The target is Gp104, with the sequence: MRQWEVYVDGSYNVKTEVYGGAYLASCAELSEGAFQNSFSANKPDWVGSRNVSGELGAVILFLKTNMELSLLESGDEVIFYYDYTGIQKWADDEWKANKVPSKVYKQYIEMVRSKGISIRFEKVKAHTGVELNETVDNLAKKAVGIE

The starting minibinder has the sequence: VPSEAQLKEYLRIFRRALQRAEDELAALKEESDPPYNERDALEIWMASVRGVIAGLEAELAAVQQ

The predicted pose of the binder on its target:
């Protein structure tokens, strides 16, 4: 049984109309350092939600990547550190998912939880000085071609 | 800094993962009503994997010169 701590963020490049996201994860039970990944995309039914689509996609990317690599398994717990309130609200069925990105996200979270993976959310506070959140913000910006 | 052998092993792993994802995506497109979450999640992951492969290919080429 592993415990994962995952920072996520999204970004959007208004000039190129590309959204993207990144994650930075750690798992104390694994001897490797921080795990990170990123993506960018321009799918028409996702692009309208801009940086929100990036942050939602970053959560999906973490879960998909680490399940495919057999690193995230049934019985594990994941704590996502997030900025956008909908990350938690849609996942916990407190907001109605009315657009493609939020619908896909909610359904994906439900599927992962049904496999016996526990998912919790912790909102990042502005004044905590969390360096990992700043790092993941920079990764998300880089993924979409911003600095 | 990864060695040439490590770069080749990473490429093998990610290329196999990408091929499985491509096969899975093709199967989903043949369904009359494929599930939203699986298709879109797969495409997000494939976009990331393609970027990783391209980066590893560039590093391998640089090491081999």
């Amino acid at each position: 049984m592993r415990q994962w701590e995952v920072y996520v963020d999204g970004s959007y490049n208004v000039k190129t109309e590309v959204y993207g996201g990144a994650y930075l994860a750690s798992c104390a039970e694994l001897s490797e350092g921080a795990f990170q990944n990123s993506f960018s995309a321009n799918k028409p039914d996702w692009v309208g939600s801009r940086n929100v689509s990036g942050e939602l996609g970053a959560v999906i990317l973490f879960l998909k990547t680490n399940m495919e690599l057999s690193l995230l398994e049934s019985g594990d717990e994941v704590i996502f550190y997030y900025d956008y309130t909908g990350i938690q609200k849609w996942a916990d069925d407190e907001w109605k998912a009315n657009k493609v990105p939020s619908k896909v996200y909610k359904q994906y979270i439900e599927m992962v939880r049904s496999k016996g993976i526990s998912i919790r959310f912790e909102k990042v506070k502005a004044h905590t000085g969390v360096e990992l959140n700043e790092t993941v913000d920079n990764l998300a910006k880089k993924a979409v071609g911003i600095e | 800094v990864p060695s040439e052998a490590q770069l080749k092993e990473y490429l093998r792993i990610f290329r196999r993962a990408l091929q499985r994802a491509e096969d899975e995506l093709a199967a989903l497109k043949e369904e009359s009503d494929p599930p939203y979450n699986e298709r879109d999640a797969l495409e997000i992951w494939m976009a990331s994997v393609r970027g990783v492969i391209a980066g590893l290919e560039a590093e391998l080429a640089a090491v081999q010169q």

All structures and effects on binding described here are computed predictions rather than measurements.

The first mutant carries S48N, and its predicted affinity for the target is lower than that of the starting design. Binder S48, on helix 2, hydrogen bonds to target N37 and the backbone of target S38 while resting against target L61. With asparagine there, the binder cannot be placed with confidence, which suggests that the larger side chain does not fit. The starting design remains the parent sequence, the best design so far, to which the next swap is made.

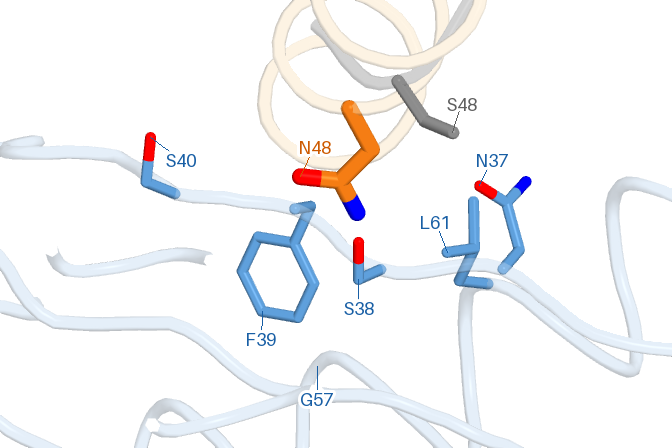
S48N near target N37, S38 and L61, with the old side chain in gray, the new one in orange and target residues in blue. In every panel, a dashed line is a polar contact in that particular model; some don't hold up in repeat predictions, and the text doesn't count them.

For E43D, predicted affinity is compromised. Binder E43 forms a salt bridge with target K43, whereas the mutant has no reliable binding mode. Aspartate keeps the negative charge but is one methylene shorter, so it may not reach the lysine as well. E43 stays.

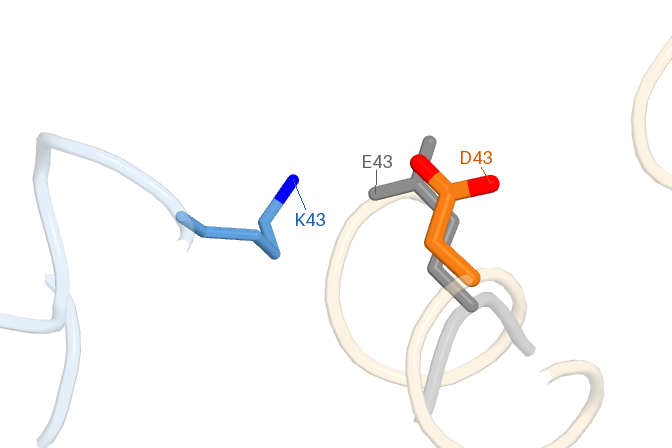
E43D beside target K43, with the mutant laid onto the pose of the parent sequence.

As a variant of the parent sequence, Y36R is predicted to be a much weaker binder. Binder Y36 lies in the loop before helix 2 and has no steady partner on the target, yet with arginine the placement of the whole binder becomes uncertain. The contacts do not explain this loss, and the swap is dropped.

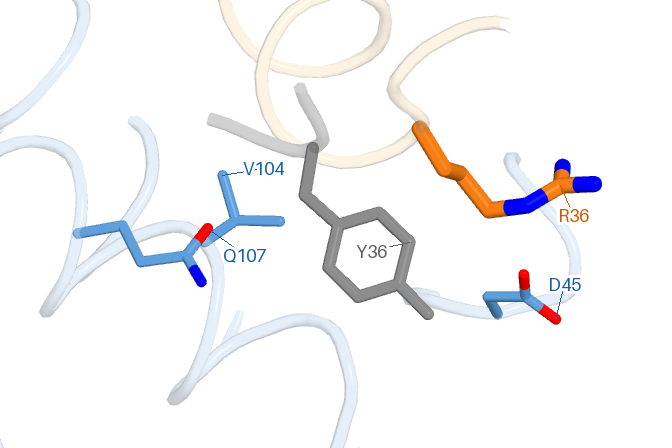
Y36R with target D45, V104 and Q107.

Carrying D40A+W45K, the binder is expected to be far weaker than the parent sequence. Binder D40 forms a salt bridge with target K43, hydrogen bonds to target W46 and lies against W46 and V104. Binder W45 covers target L61, K64, T65 and E68, with a hydrogen bond to T65. The mutant gives up both a carboxylate and a broad ring, and no convincing complex emerges. Either swap could be responsible, and neither is kept.

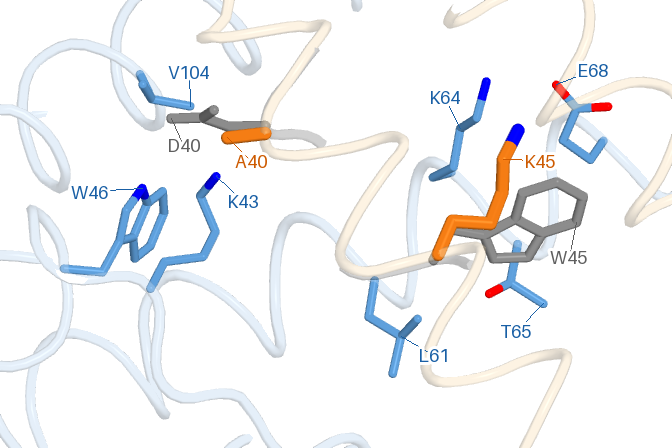
D40A+W45K laid onto the pose of the parent sequence, with target K43, W46, L61, K64, T65, E68 and V104.

With I13V, the modelled complex seems about as tightly bound as before. Binder I13, on helix 1, only grazes target L69, and the shorter valine makes no lasting contact. So marginal a touch apparently contributes little. The parent sequence is unchanged.

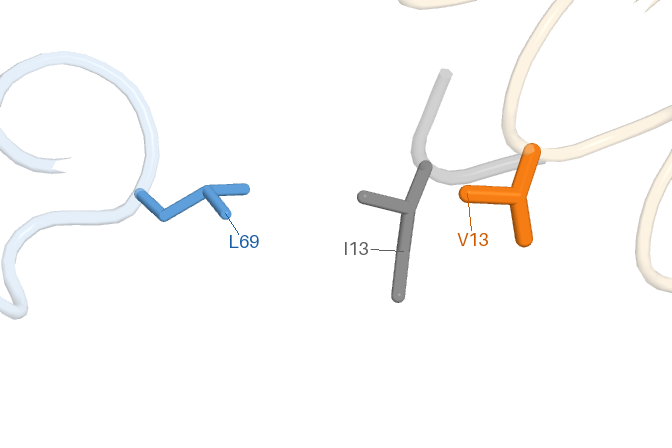
I13V beside target L69.

W45H leaves the binder about equally good in the prediction. The tryptophan spans target L61, K64, T65 and E68, whereas the smaller histidine ring meets target T65 and L69 and lacks the hydrogen bond to T65. The binder also sits differently on the target, so the tie need not mean that histidine does the same job. W45 stays in the parent sequence.

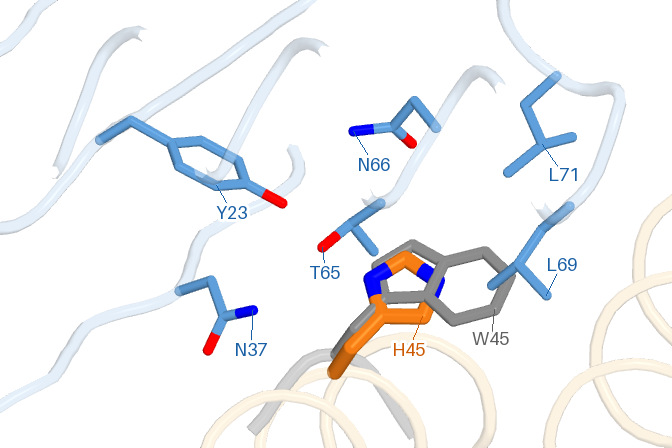
W45H near target T65 and L69, with the old binder laid onto the new pose.

The L42P mutant's computed affinity is lower than that of the parent sequence. Binder L42 merely brushes target K64, but it lies within helix 2, and the mutant finds no well-defined position on the target. Proline lacks the amide hydrogen needed for helical hydrogen bonding, so it probably distorts the helix that carries most of the interface. L42 is retained.

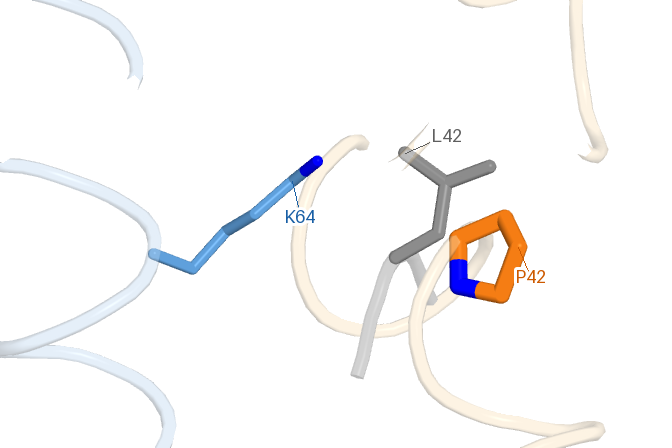
L42P beside target K64, with the mutant laid onto the pose of the parent sequence.

For N37F, predicted affinity is greatly improved. Binder N37, at the start of helix 2, touches target V104 and Q107. Phenylalanine keeps both contacts and extends to target Y108 and M111. This largely nonpolar patch likely suits an aromatic ring better than a small polar amide. The gain comes even though binder W45 loses its hydrogen bond to target T65, and the mutant becomes the parent sequence.

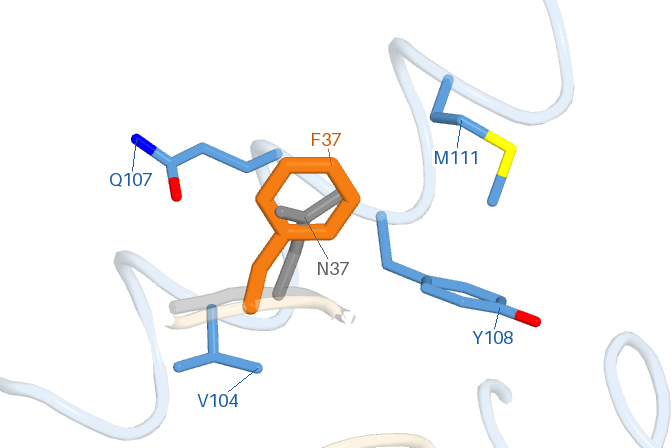
N37F with target V104, Q107, Y108 and M111.

As a variant of this new parent sequence, W45Y is predicted to be a stronger binder. Tryptophan here rests on target K64 and T65, and tyrosine does the same. The difference appears on helix 1, where binder E24 gains a salt bridge with target K64. Perhaps the smaller ring preserves the packing while letting the lysine reach the glutamate. W45Y is carried forward.

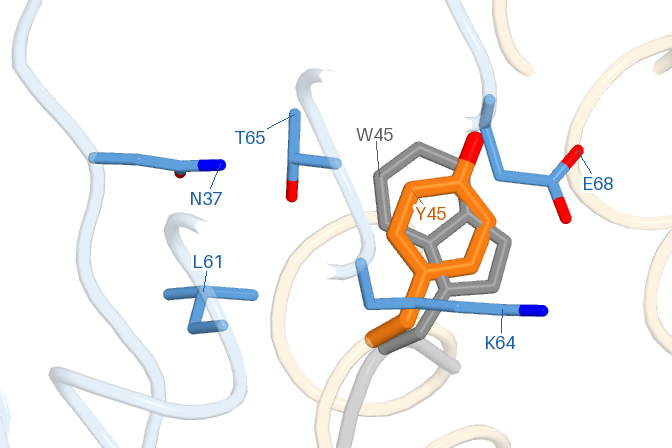
W45Y with target L61, K64, T65 and E68.

Carrying S48G, the binder is expected to be stronger than the parent sequence. The serine's hydrogen bond to target S38 and its contact with target L61 disappear, but glycine hydrogen bonds to target N37 through its backbone. Elsewhere, binder F14 gains contact with target L69, while binder F37 loses target M111. Glycine usually costs a helix some stability, but here it may allow a closer approach, consistent with the poorer showing of the larger asparagine. S48G joins the parent sequence.

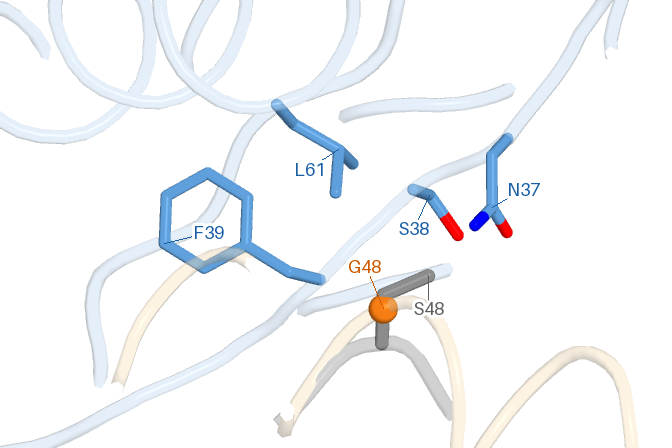
S48G with target N37, S38, F39 and L61.

With E31D, the modelled complex seems roughly as tight as before. Binder position 31 lies in the loop, where neither acid engages the target steadily. The same shortening was costly at binder position 43, presumably because that glutamate has a partner to reach. E31 stays.

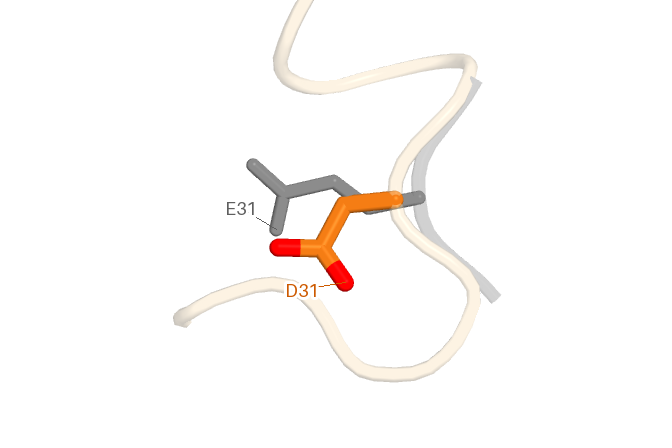
E31D, with no target residue close enough to be drawn.

A41I+G48H leaves the binder far weaker in the prediction. Binder A41 sits against target Y108, and the backbone of binder G48 bonds to target N37. With both enlarged, no dependable pose is found. Crowding is a plausible cause and agrees with the other swaps at position 48, but the effects of the two swaps cannot be separated. Both are discarded.

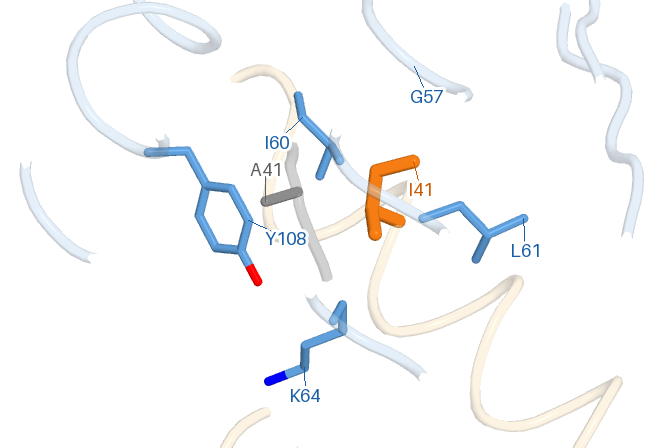
A41I with target G57, I60, L61, K64 and Y108.

The I44F mutant's computed affinity is far lower than that of the parent sequence. Binder I44, on helix 2, nestles among target F39, W46, G57 and L61. Phenylalanine keeps the first three, loses L61 and reaches target Y19, while binder D40 gains packing against target K43. The contacts alone do not account for so large a drop, though the flat ring may fit this hydrophobic site less well than the branched chain. I44 is retained.

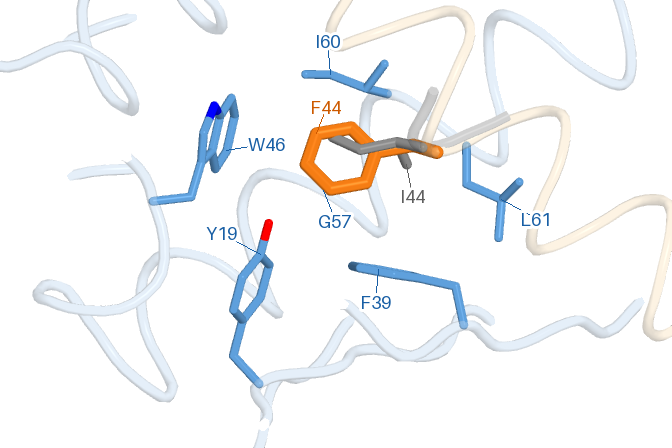
I44F with target Y19, F39, W46, G57 and L61.

For Y45I, predicted affinity is severely compromised. Binder Y45 lies across target K64, T65 and E68, whereas the isoleucine mutant cannot be positioned reliably. Tryptophan, histidine and tyrosine are all accommodated here, which suggests that a flat ring along these target side chains matters more than hydrophobicity alone. Y45 stays.

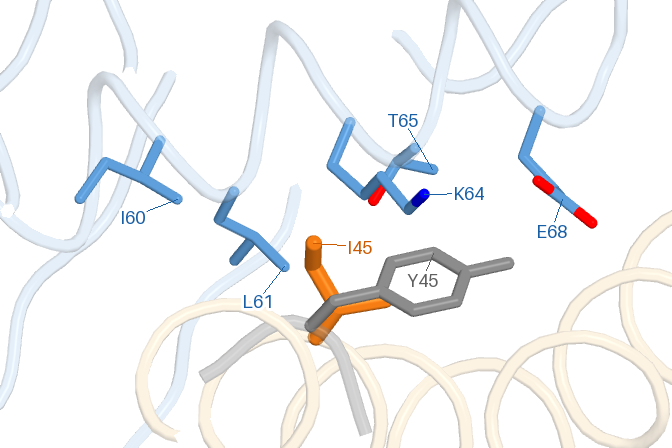
Y45I with target L61, K64, T65 and E68.

As a variant of the parent sequence, I44Q is predicted to be a much weaker binder. The isoleucine's contacts with target F39, W46, G57 and L61 all vanish, and glutamine instead meets target N37 in a different binding pose. Burying a polar amide in the original nonpolar site is probably unfavorable. Together with I44F, this implies that the site selects for both shape and hydrophobicity. The swap is dropped.

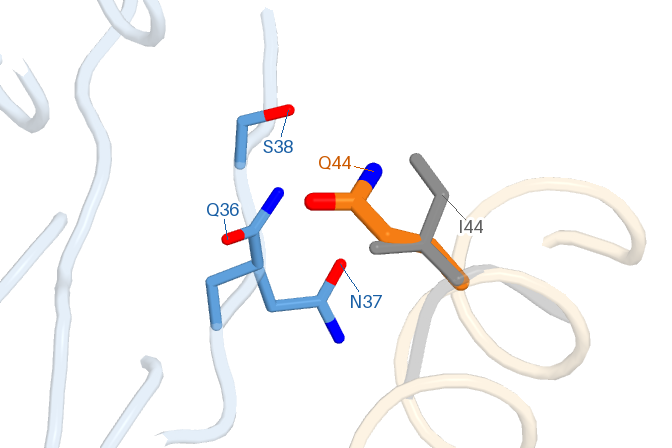
I44Q with target Q36, N37 and S38, with the old binder laid onto the new pose.

Carrying F14L, the binder is expected to be weaker than the parent sequence. Binder F14 reaches from helix 1 to target L69, a contact that appeared with S48G. Leucine is also hydrophobic but does not hold that contact, probably because its reach is shorter. F14 is retained.

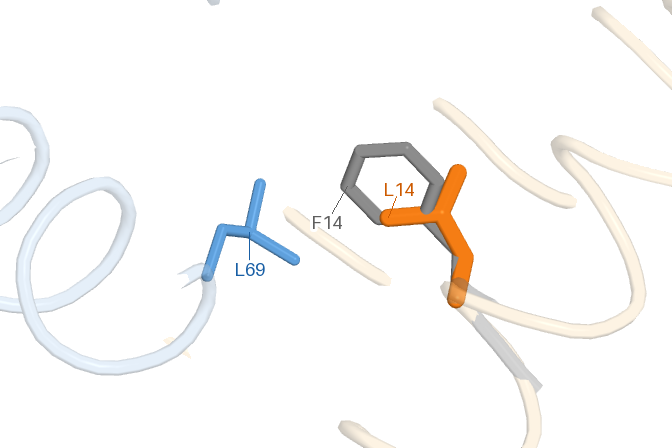
F14L beside target L69.

With R20N+A47V, the modelled complex seems about as tightly bound as before. On helix 1, binder R20 only skims target E68, and asparagine has no steady partner. On helix 2, binder A47 lightly touches target F39 and S40, while valine settles against F39. The two swaps may each matter little, or they may offset one another. Neither is carried forward.

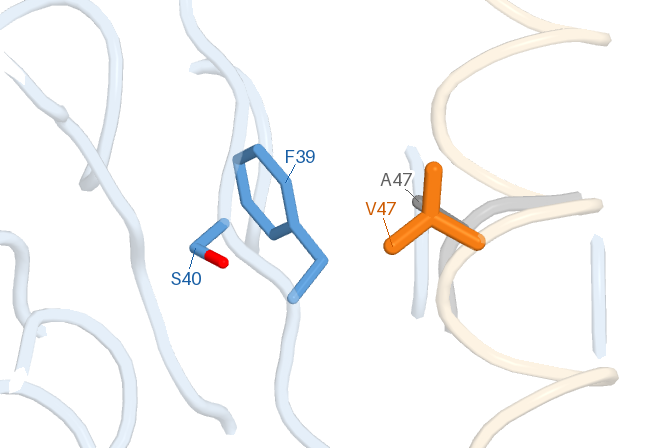
A47V with target F39 and S40.

F37Y+A47L leaves the binder stronger in the prediction. Binder Y37 keeps the ring's contacts with target V104, Q107 and Y108 and regains M111. Binder L47 lies against target F39, which alanine hardly reached, and binder Y36 gains contact with target Q107. Fuller packing at both ends of this stretch of helix 2 may explain the gain, although neither swap can be credited alone. Both are kept.

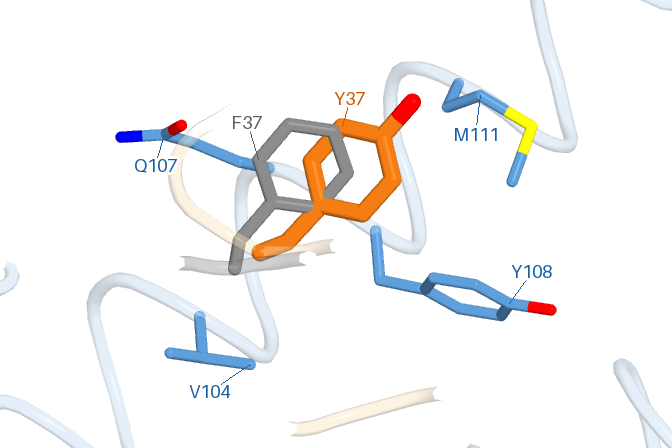
F37Y with target V104, Q107, Y108 and M111.

This mutant is the best design overall and is predicted to bind far better than the starting design, from which it differs by N37Y+W45Y+A47L+S48G. Its sequence is: VPSEAQLKEYLRIFRRALQRAEDELAALKEESDPPYYERDALEIYMLGVRGVIAGLEAELAAVQQ

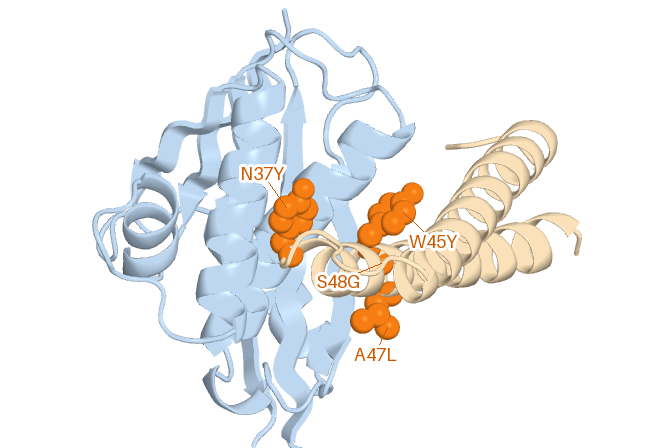
The whole final complex, with the target in pale blue, the binder in pale orange and the side chains that differ from the start as orange spheres.

Against Gp104, the predictions favor a binder whose helix 2 carries the interface with a mix of large and small side chains. They favor an aromatic ring at position 37 for the target patch of V104, Q107, Y108 and M111, isoleucine at 44 among target F39, W46, G57 and L61, and a ring at 45, preferably tyrosine, across target K64, T65 and E68. Glycine is preferred at binder position 48, facing target N37. Alanine at 41 and leucine at 47 belong to the best design, though neither position is tested alone.

Around this core, the favored binder keeps D40 and E43 paired with target K43, F14 against target L69, and Y36 in the loop beside target K103, V104 and Q107. Binder positions 13 and 31 tolerate conservative swaps. The predictions argue against proline within helix 2, larger side chains at 48, phenylalanine or glutamine at 44, loss of the ring at 45, arginine at 36, and shorter side chains at 14 or 43.